# Mutating a nanobody against a Cellulomonas thioredoxin family protein

The nanobody covers two helical stretches and the C-terminal tail of its target, a thioredoxin family protein from Cellulomonas. This surface mixes aliphatic side chains with charged ones, many of them basic. All structures and binding outcomes here are computed, not measured.

Target sequence: MLEIPGATTGAPIPRVTVVRSPACHLCDSALQTLGRLREVVALDVEVLEIGSEQGARLVAEHRPPMSPLVLLDDAFVSSGKLRVGHLIDLLRERGSDVHLAAVR

Starting nanobody: QVQLVESGGGLVQPGGSLRLSCAASGFDIDDYFMTWVRQAPGKGPEWIAVILASIPAYRTDSTKGRFTISRDNAKNTLYLQMTSLKPEDTALYYCAKKEGLFSGEDYRGPGTQVTVSS

Co-folded model of the target and the binder:
């Protein structure tokens, strides 16, 4: 079992919310990128369809020009192509411990 | 088309330094685990370092403290800075793109030869 480096005892796990559209290449890419990141950072990934009640509410609130809309703990991260380096910077700014310590 | 092309190898004396480059095309190196691996004659491949975006990790034994992995996203290029080179570092060095941290290599380059000899 892969241990998730950077998780701290008692601290809430950061939540990444992805609001996706049907047949969306950039949405698929974002989810794949988050999958890779979850191997080394503790993340709770929530996927919402743009047509769902909560998805539509978030789109109305953030008004992203493109799909997917990506949030970190309710704060805007991106729309369109997700850059994993940007997300890592945001995680570090919020005190998340991000390391590849499980690599031997 | 995905391509990885290494350069910067050559003949160097013990104690010397080299910087290896891995120019990537067809994908964004910031999105994937990228690794440097070396293979000496008659031996299996030995991973040296891995990086995801700005998060590097190193094998903790023979190259500890002497090699640094880095990248330049603007040039889509991965680097391995090698210092204090020893004859036992003589090998073919290649970069590889990986889908997951513990998965096999998706793509690898042809490699660049590093020879450390008096």
């Amino acid at each position: 079992m892969l241990e998730i480096p950077g998780a701290t005892t008692g601290a809430p796990i950061p939540r990444v919310t992805v609001v996706r559209s049907p047949a969306c290449h950039l949405c698929d890419s974002a989810l794949q990128t988050l999958g890779r990141l979850r191997e080394v950072v503790a993340l709770d990934v929530e996927v919402l369809e743009i047509g769902s009640e909560q998805g539509a509410r978030l789109v109305a609130e953030h008004r992203p020009p493109m799909s997917p809309l990506v949030l970190l703990d309710d704060a805007f991260v991106s729309s369109g192509k997700l850059r994993v380096g940007h997300l890592i910077d945001l995680l570090r700014e919020r005190g998340s411990d991000v390391h590849l310590a499980a690599v031997r | 088309q995905v391509q990885l092309v290494e350069s910067g190898g050559g003949l160097v004396q013990p104690g010397g330094s080299l910087r290896l480059s891995c120019a990537a095309s067809g994908f964004d190196i910031d999105d994937y685990f990228m690794t440097w691996v070396r293979q000496a004659p008659g031996k299996g491949p030995e991973w040296i370092a891995v990086i995801l975006a700005s998060i590097p990790a190193y094998r903790t034994d023979s190259t500890k403290g002497r090699f640094t992995i880095s990248r330049d996203n603007a040039k889509n290029t991965l680097y391995l800075q090698m210092t204090s080179l020893k004859p036992e570092d003589t090998a073919l060095y290649y970069c590889a793109k990986k889908e997951g941290l513990f998965s096999g290599e998706d793509y690898r380059g042809p490699g660049t030869q590093v020879t450390v000899s008096s």

Numbering is sequential along each chain, not by an antibody scheme, and residues are the binder's unless marked as the target's. Each mutant is made from and compared with the best design so far, the parent sequence.

## 1. Positions 28 and 30

D to L at position 28 with D to I at position 30 is predicted to be strongly detrimental. In the parent sequence, these CDR1 aspartates form a salt bridge with target R83 and a hydrogen bond to the target G85 backbone, respectively. Aliphatic side chains can form neither, and the mutant cannot be placed reliably.

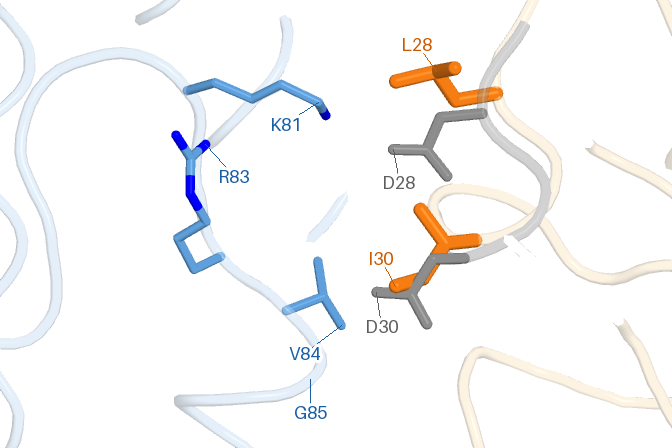
D to L at position 28 and D to I at position 30 (old side chains gray, new orange) near target K81, R83 and G85 (blue). Each close-up shows one of several predicted models, with close polar atoms joined by dashes; some don't hold up in repeat predictions, and the text doesn't count them.

## 2. Position 55

After I to W at position 55, the modelled interface is plausibly less stable. I55 in CDR2 nestles among target I88, V98, H99 and L100. An indole may be too bulky there, although the mutant's placement is uncertain.

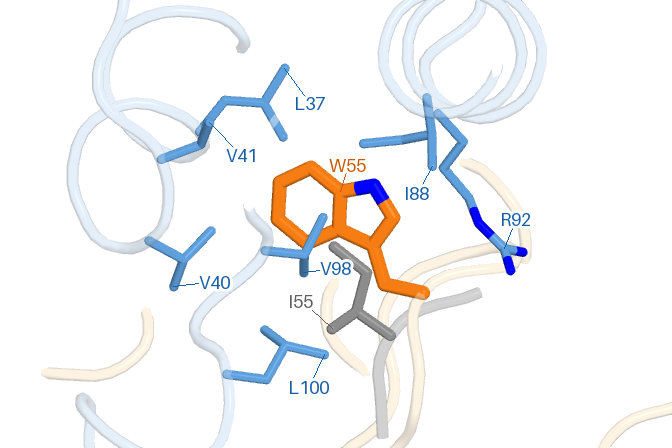
I to W at position 55, near target I88, V98 and L100.

## 3. Positions 54 and 55

The model suggests that S to Y at position 54 with I to Q at position 55 leaves affinity far lower. No dependable binding mode emerges. Tyrosine may be too long to reproduce the S54 hydrogen bond to target R92, while glutamine brings a polar amide into largely nonpolar surroundings.

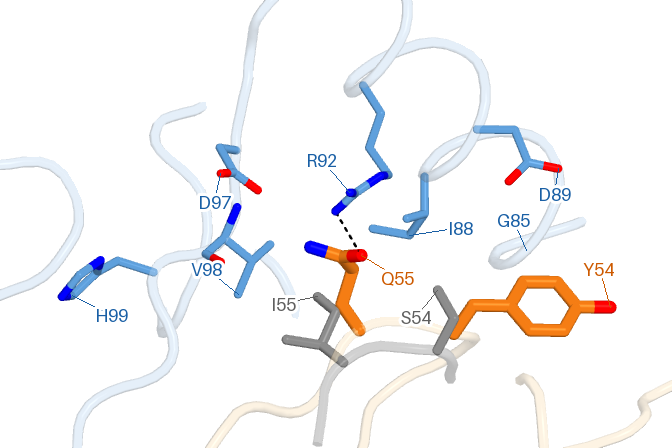
S to Y at position 54 and I to Q at position 55, near target I88 and R92.

## 4. Positions 52 and 101

L to F at position 52 with L to I at position 101 is predicted to be beneficial. L52 contacts only target L37, whereas F52 also reaches target R36, V40 and V84, probably filling the space better. I101 keeps the backbone hydrogen bond to target E39 and exchanges target V103 for L100. S54 loses its bond to target R92. Both mutations enter the parent sequence.

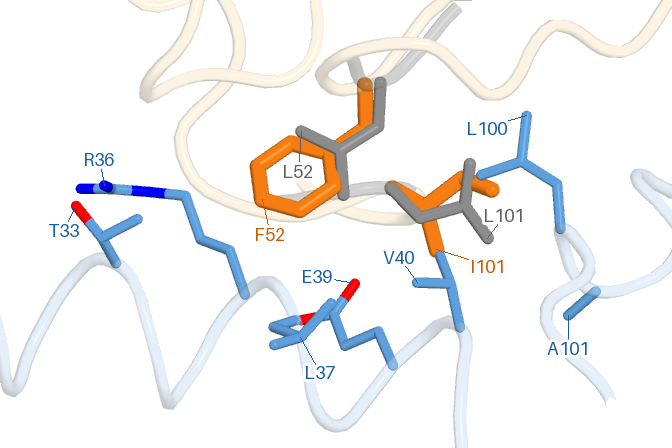
L to F at position 52 and L to I at position 101, near target L37, E39 and V40.

## 5. Positions 31 and 33

After D to A at position 31 and F to M at position 33, the modelled interface is plausibly much less stable. Alanine cannot keep the D31 salt bridge to target K81, and flexible methionine may poorly replace a ring lying against target R36, E39, V40 and L100. The mutant's orientation is unresolved.

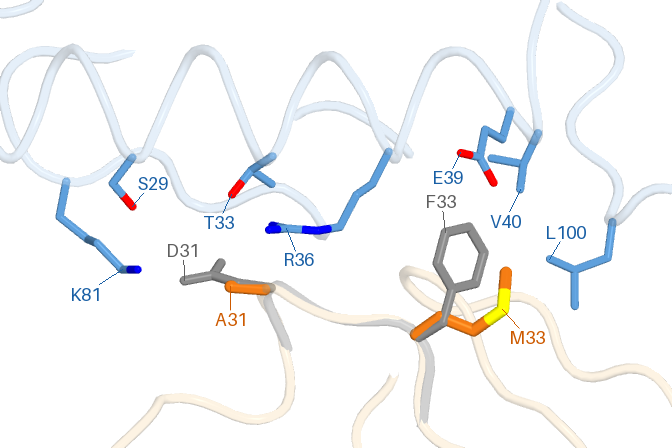
D to A at position 31 and F to M at position 33, overlaid on the parent pose near target R36 and K81.

## 6. Position 57

The model suggests that A to S at position 57 leaves affinity about where it was. Both small residues touch target L100, and the hydroxyl appears to add nothing. Alanine stays.

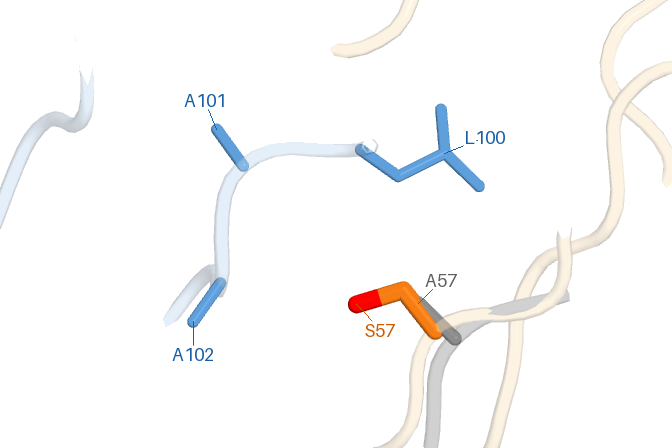
A to S at position 57, near target L100.

## 7. Positions 30 and 33

D to A at position 30 with F to Y at position 33 is computed to be strongly detrimental, with no trustworthy pose. D30 only grazes target V84 and G85, so the added hydroxyl at closely packed position 33 is a plausible cause, but the two effects are not separated.

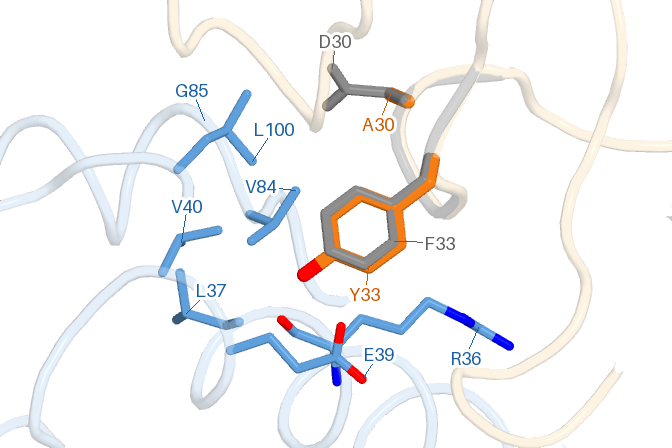
D to A at position 30 and F to Y at position 33, overlaid on the parent pose near target E39 and G85.

## 8. Positions 31 and 100

After D to Y at position 31 and G to R at position 100, the interface is predicted to be far less stable, and its geometry is uncertain. Tyrosine removes the charge paired with target K81. G100 merely brushes target E39, and arginine may crowd or reshape CDR3.

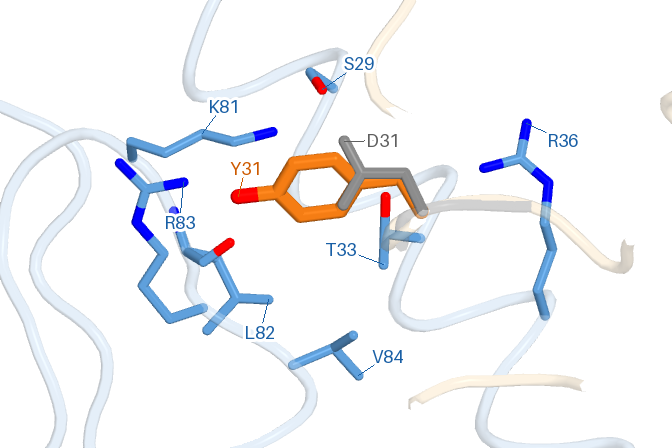
D to Y at position 31, overlaid on the parent pose near target R36 and K81.

## 9. Positions 101 and 104

The model suggests that I to L at position 101 with G to E at position 104 leaves affinity essentially unchanged. L101 and F102 gain contact with target V103, while neither residue at 104 engages the target steadily. The parent sequence is retained.

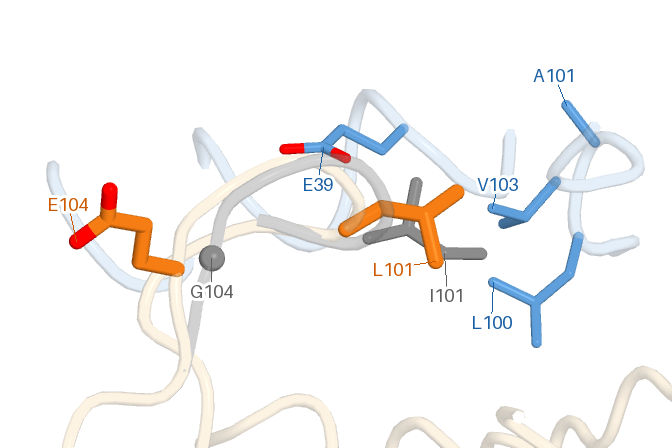
I to L at position 101 and G to E at position 104, with target E39, L100 and V103.

## 10. Positions 31 and 33

D to N at position 31 with F to W at position 33 is predicted to be highly detrimental. Neutral N31 keeps the backbone hydrogen bond to target R36 but loses the salt bridge to target K81. W33 bonds to target E39 and still touches V40 there, but leaves target R36 and L100. The binder shifts, and contacts gained elsewhere apparently fail to compensate.

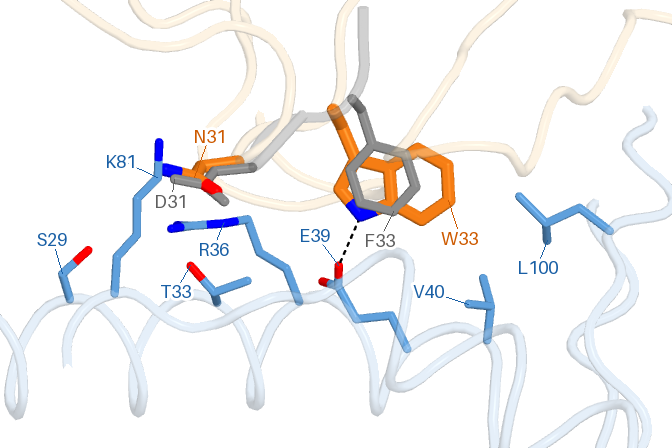
D to N at position 31 and F to W at position 33, near target R36, E39 and K81.

## 11. Position 57

After A to Y at position 57, the modelled interface is plausibly less stable. Y57 still meets target L100, but I55 loses target V40 and H99, suggesting that the large ring disturbs neighbouring CDR2 packing.

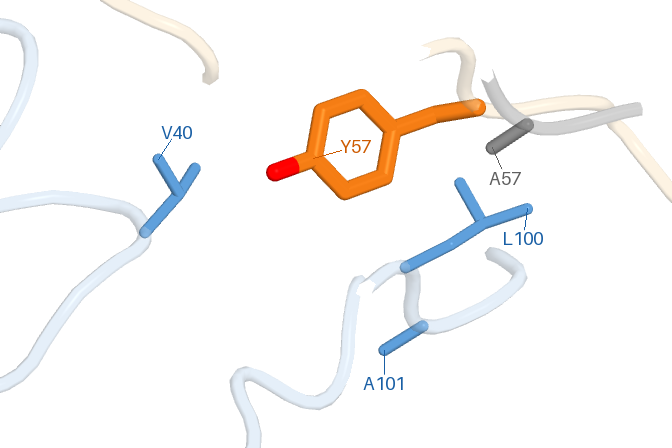
A to Y at position 57, near target V40 and L100.

## 12. Position 52

The model suggests that F to I at position 52 leaves affinity lower than before. Isoleucine only skims target R36, L37 and V40 and misses target V84. Although D30 and S54 regain hydrogen bonds, they seem not to make up for the ring's broad packing.

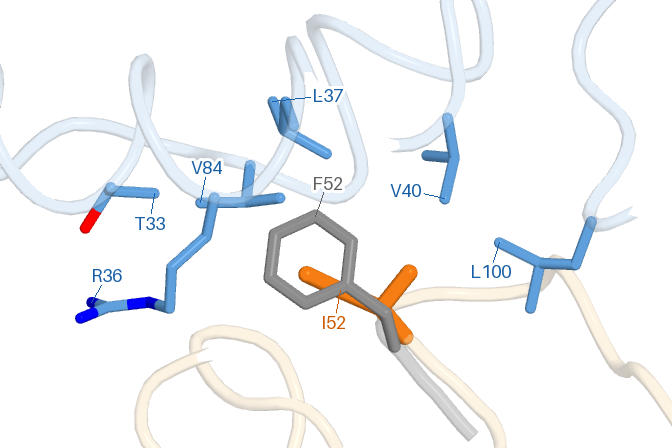
F to I at position 52, near target R36, L37, V40 and V84.

## 13. Positions 33 and 54

F to S at position 33 with S to R at position 54 is computed to be strongly detrimental and yields no reliable complex. Serine is probably too small to cover the helix around target V40, and arginine may be repelled by target R92.

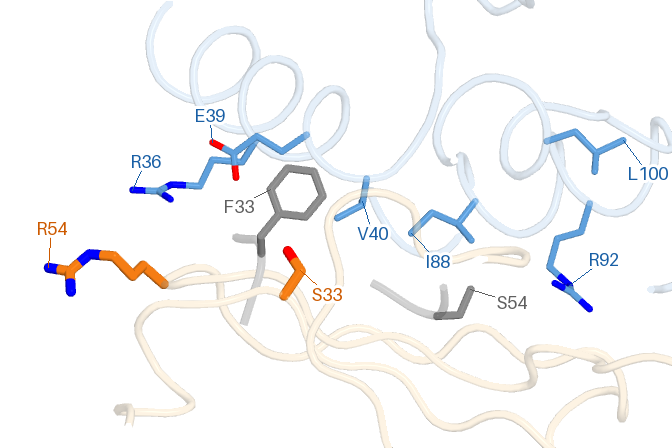
F to S at position 33 and S to R at position 54, near target V40 and R92.

## 14. Position 105

After E to P at position 105, the modelled interface is plausibly more stable. Neither residue contacts the target steadily, so direct contacts do not explain the gain, though proline may stiffen CDR3. Elsewhere, S54 gains backbone and side-chain hydrogen bonds to target R92, while packing against target H99 and L100 diminishes. P105 joins the parent sequence.

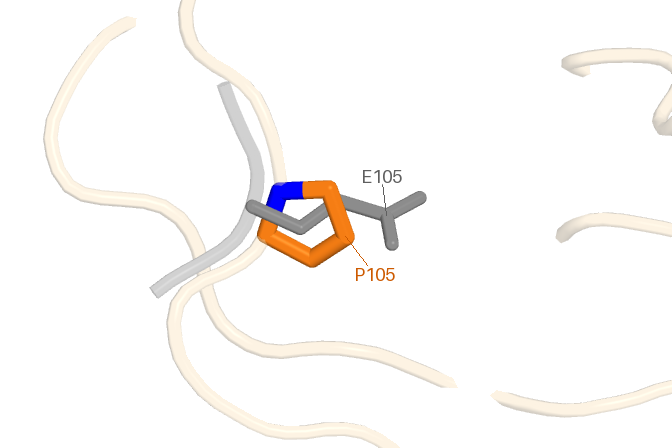
E to P at position 105, with no target residue near enough to show.

## 15. Positions 31 and 59

The model suggests that D to E at position 31 with R to Y at position 59 leaves affinity much lower. E31 preserves the bonds to target R36 and K81, and position 59 makes no lasting contact either way. However, F52 loses target V84 and S54 loses target R92 as other packing forms, so either mutation may act by displacing CDR2.

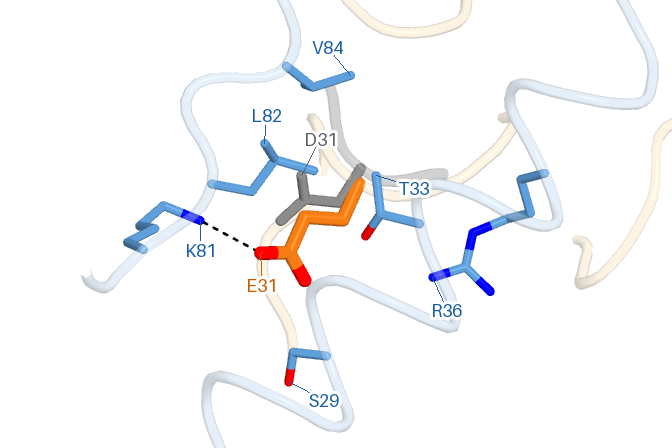
D to E at position 31, near target R36 and K81.

## 16. Positions 57 and 101

A to V at position 57 with I to L at position 101 is predicted to be beneficial. V57 rests against target V40, which alanine scarcely reaches. L101 keeps its backbone bond and trades target A101 for packing against target E39 and V103. D31 and E99 gain hydrogen bonds to target T33 and R36, respectively. Neither mutation is tested alone, and both are carried forward.

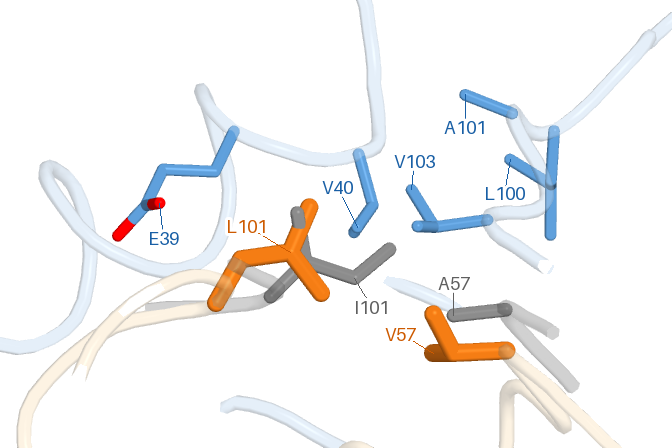
A to V at position 57 and I to L at position 101, near target E39, V40 and V103.

## 17. Position 56

After P to V at position 56, the modelled interface is plausibly as stable as before. Neither side chain holds a target contact, which may explain the tolerance. Proline stays.

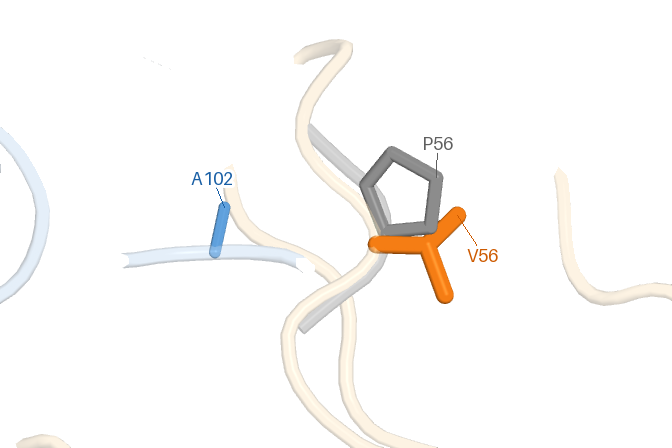
P to V at position 56, with target A102.

## 18. Position 58

The model suggests that Y to L at position 58 leaves affinity roughly where it was. Y58 lies against target V103 and R104, whereas leucine only grazes target A102 and R104, so this tail contact seems to contribute little. Tyrosine stays.

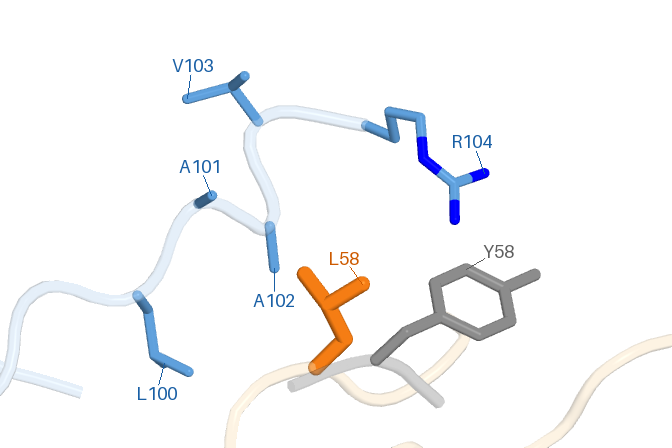
Y to L at position 58, near target A102, V103 and R104.

## What the predictions favor

Mutant 16 is the best design overall and is predicted to bind far better than the start. It carries L to F at position 52, A to V at position 57 and E to P at position 105, with position 101 back to leucine.

Final sequence: QVQLVESGGGLVQPGGSLRLSCAASGFDIDDYFMTWVRQAPGKGPEWIAVIFASIPVYRTDSTKGRFTISRDNAKNTLYLQMTSLKPEDTALYYCAKKEGLFSGPDYRGPGTQVTVSS

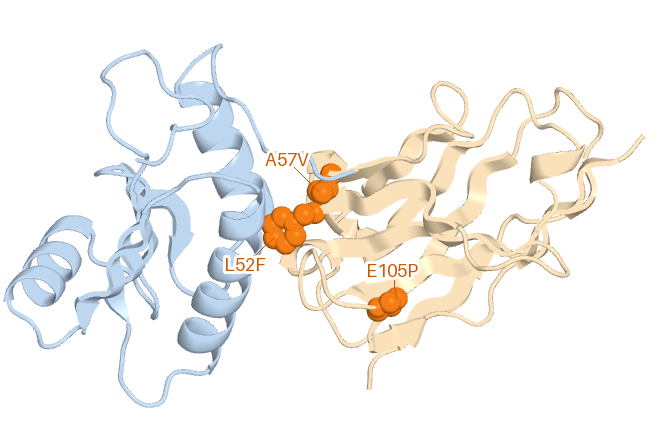
The final complex, with the target pale blue, the binder pale orange and side chains that differ from the start as orange spheres.

The predictions favor acidic residues facing the target's basic ones: D28 and D31 by target K81 and R83, and E99 by target R36. They also favor hydrophobic packing on the target helices, with phenylalanines at 33 and 52, isoleucine at 55 and a compact residue such as valine at 57. S54 bonds to target R92, the backbone of leucine or isoleucine at 101 bonds to target E39, and proline at 105 seems to help indirectly.

Single mutations argue against large aromatics at 55 and 57 and against trading the ring at 52 for isoleucine. Every mutant altering D28, D30, D31, F33 or S54 is predicted to bind far worse, so these are best preserved, although each was changed only alongside another residue.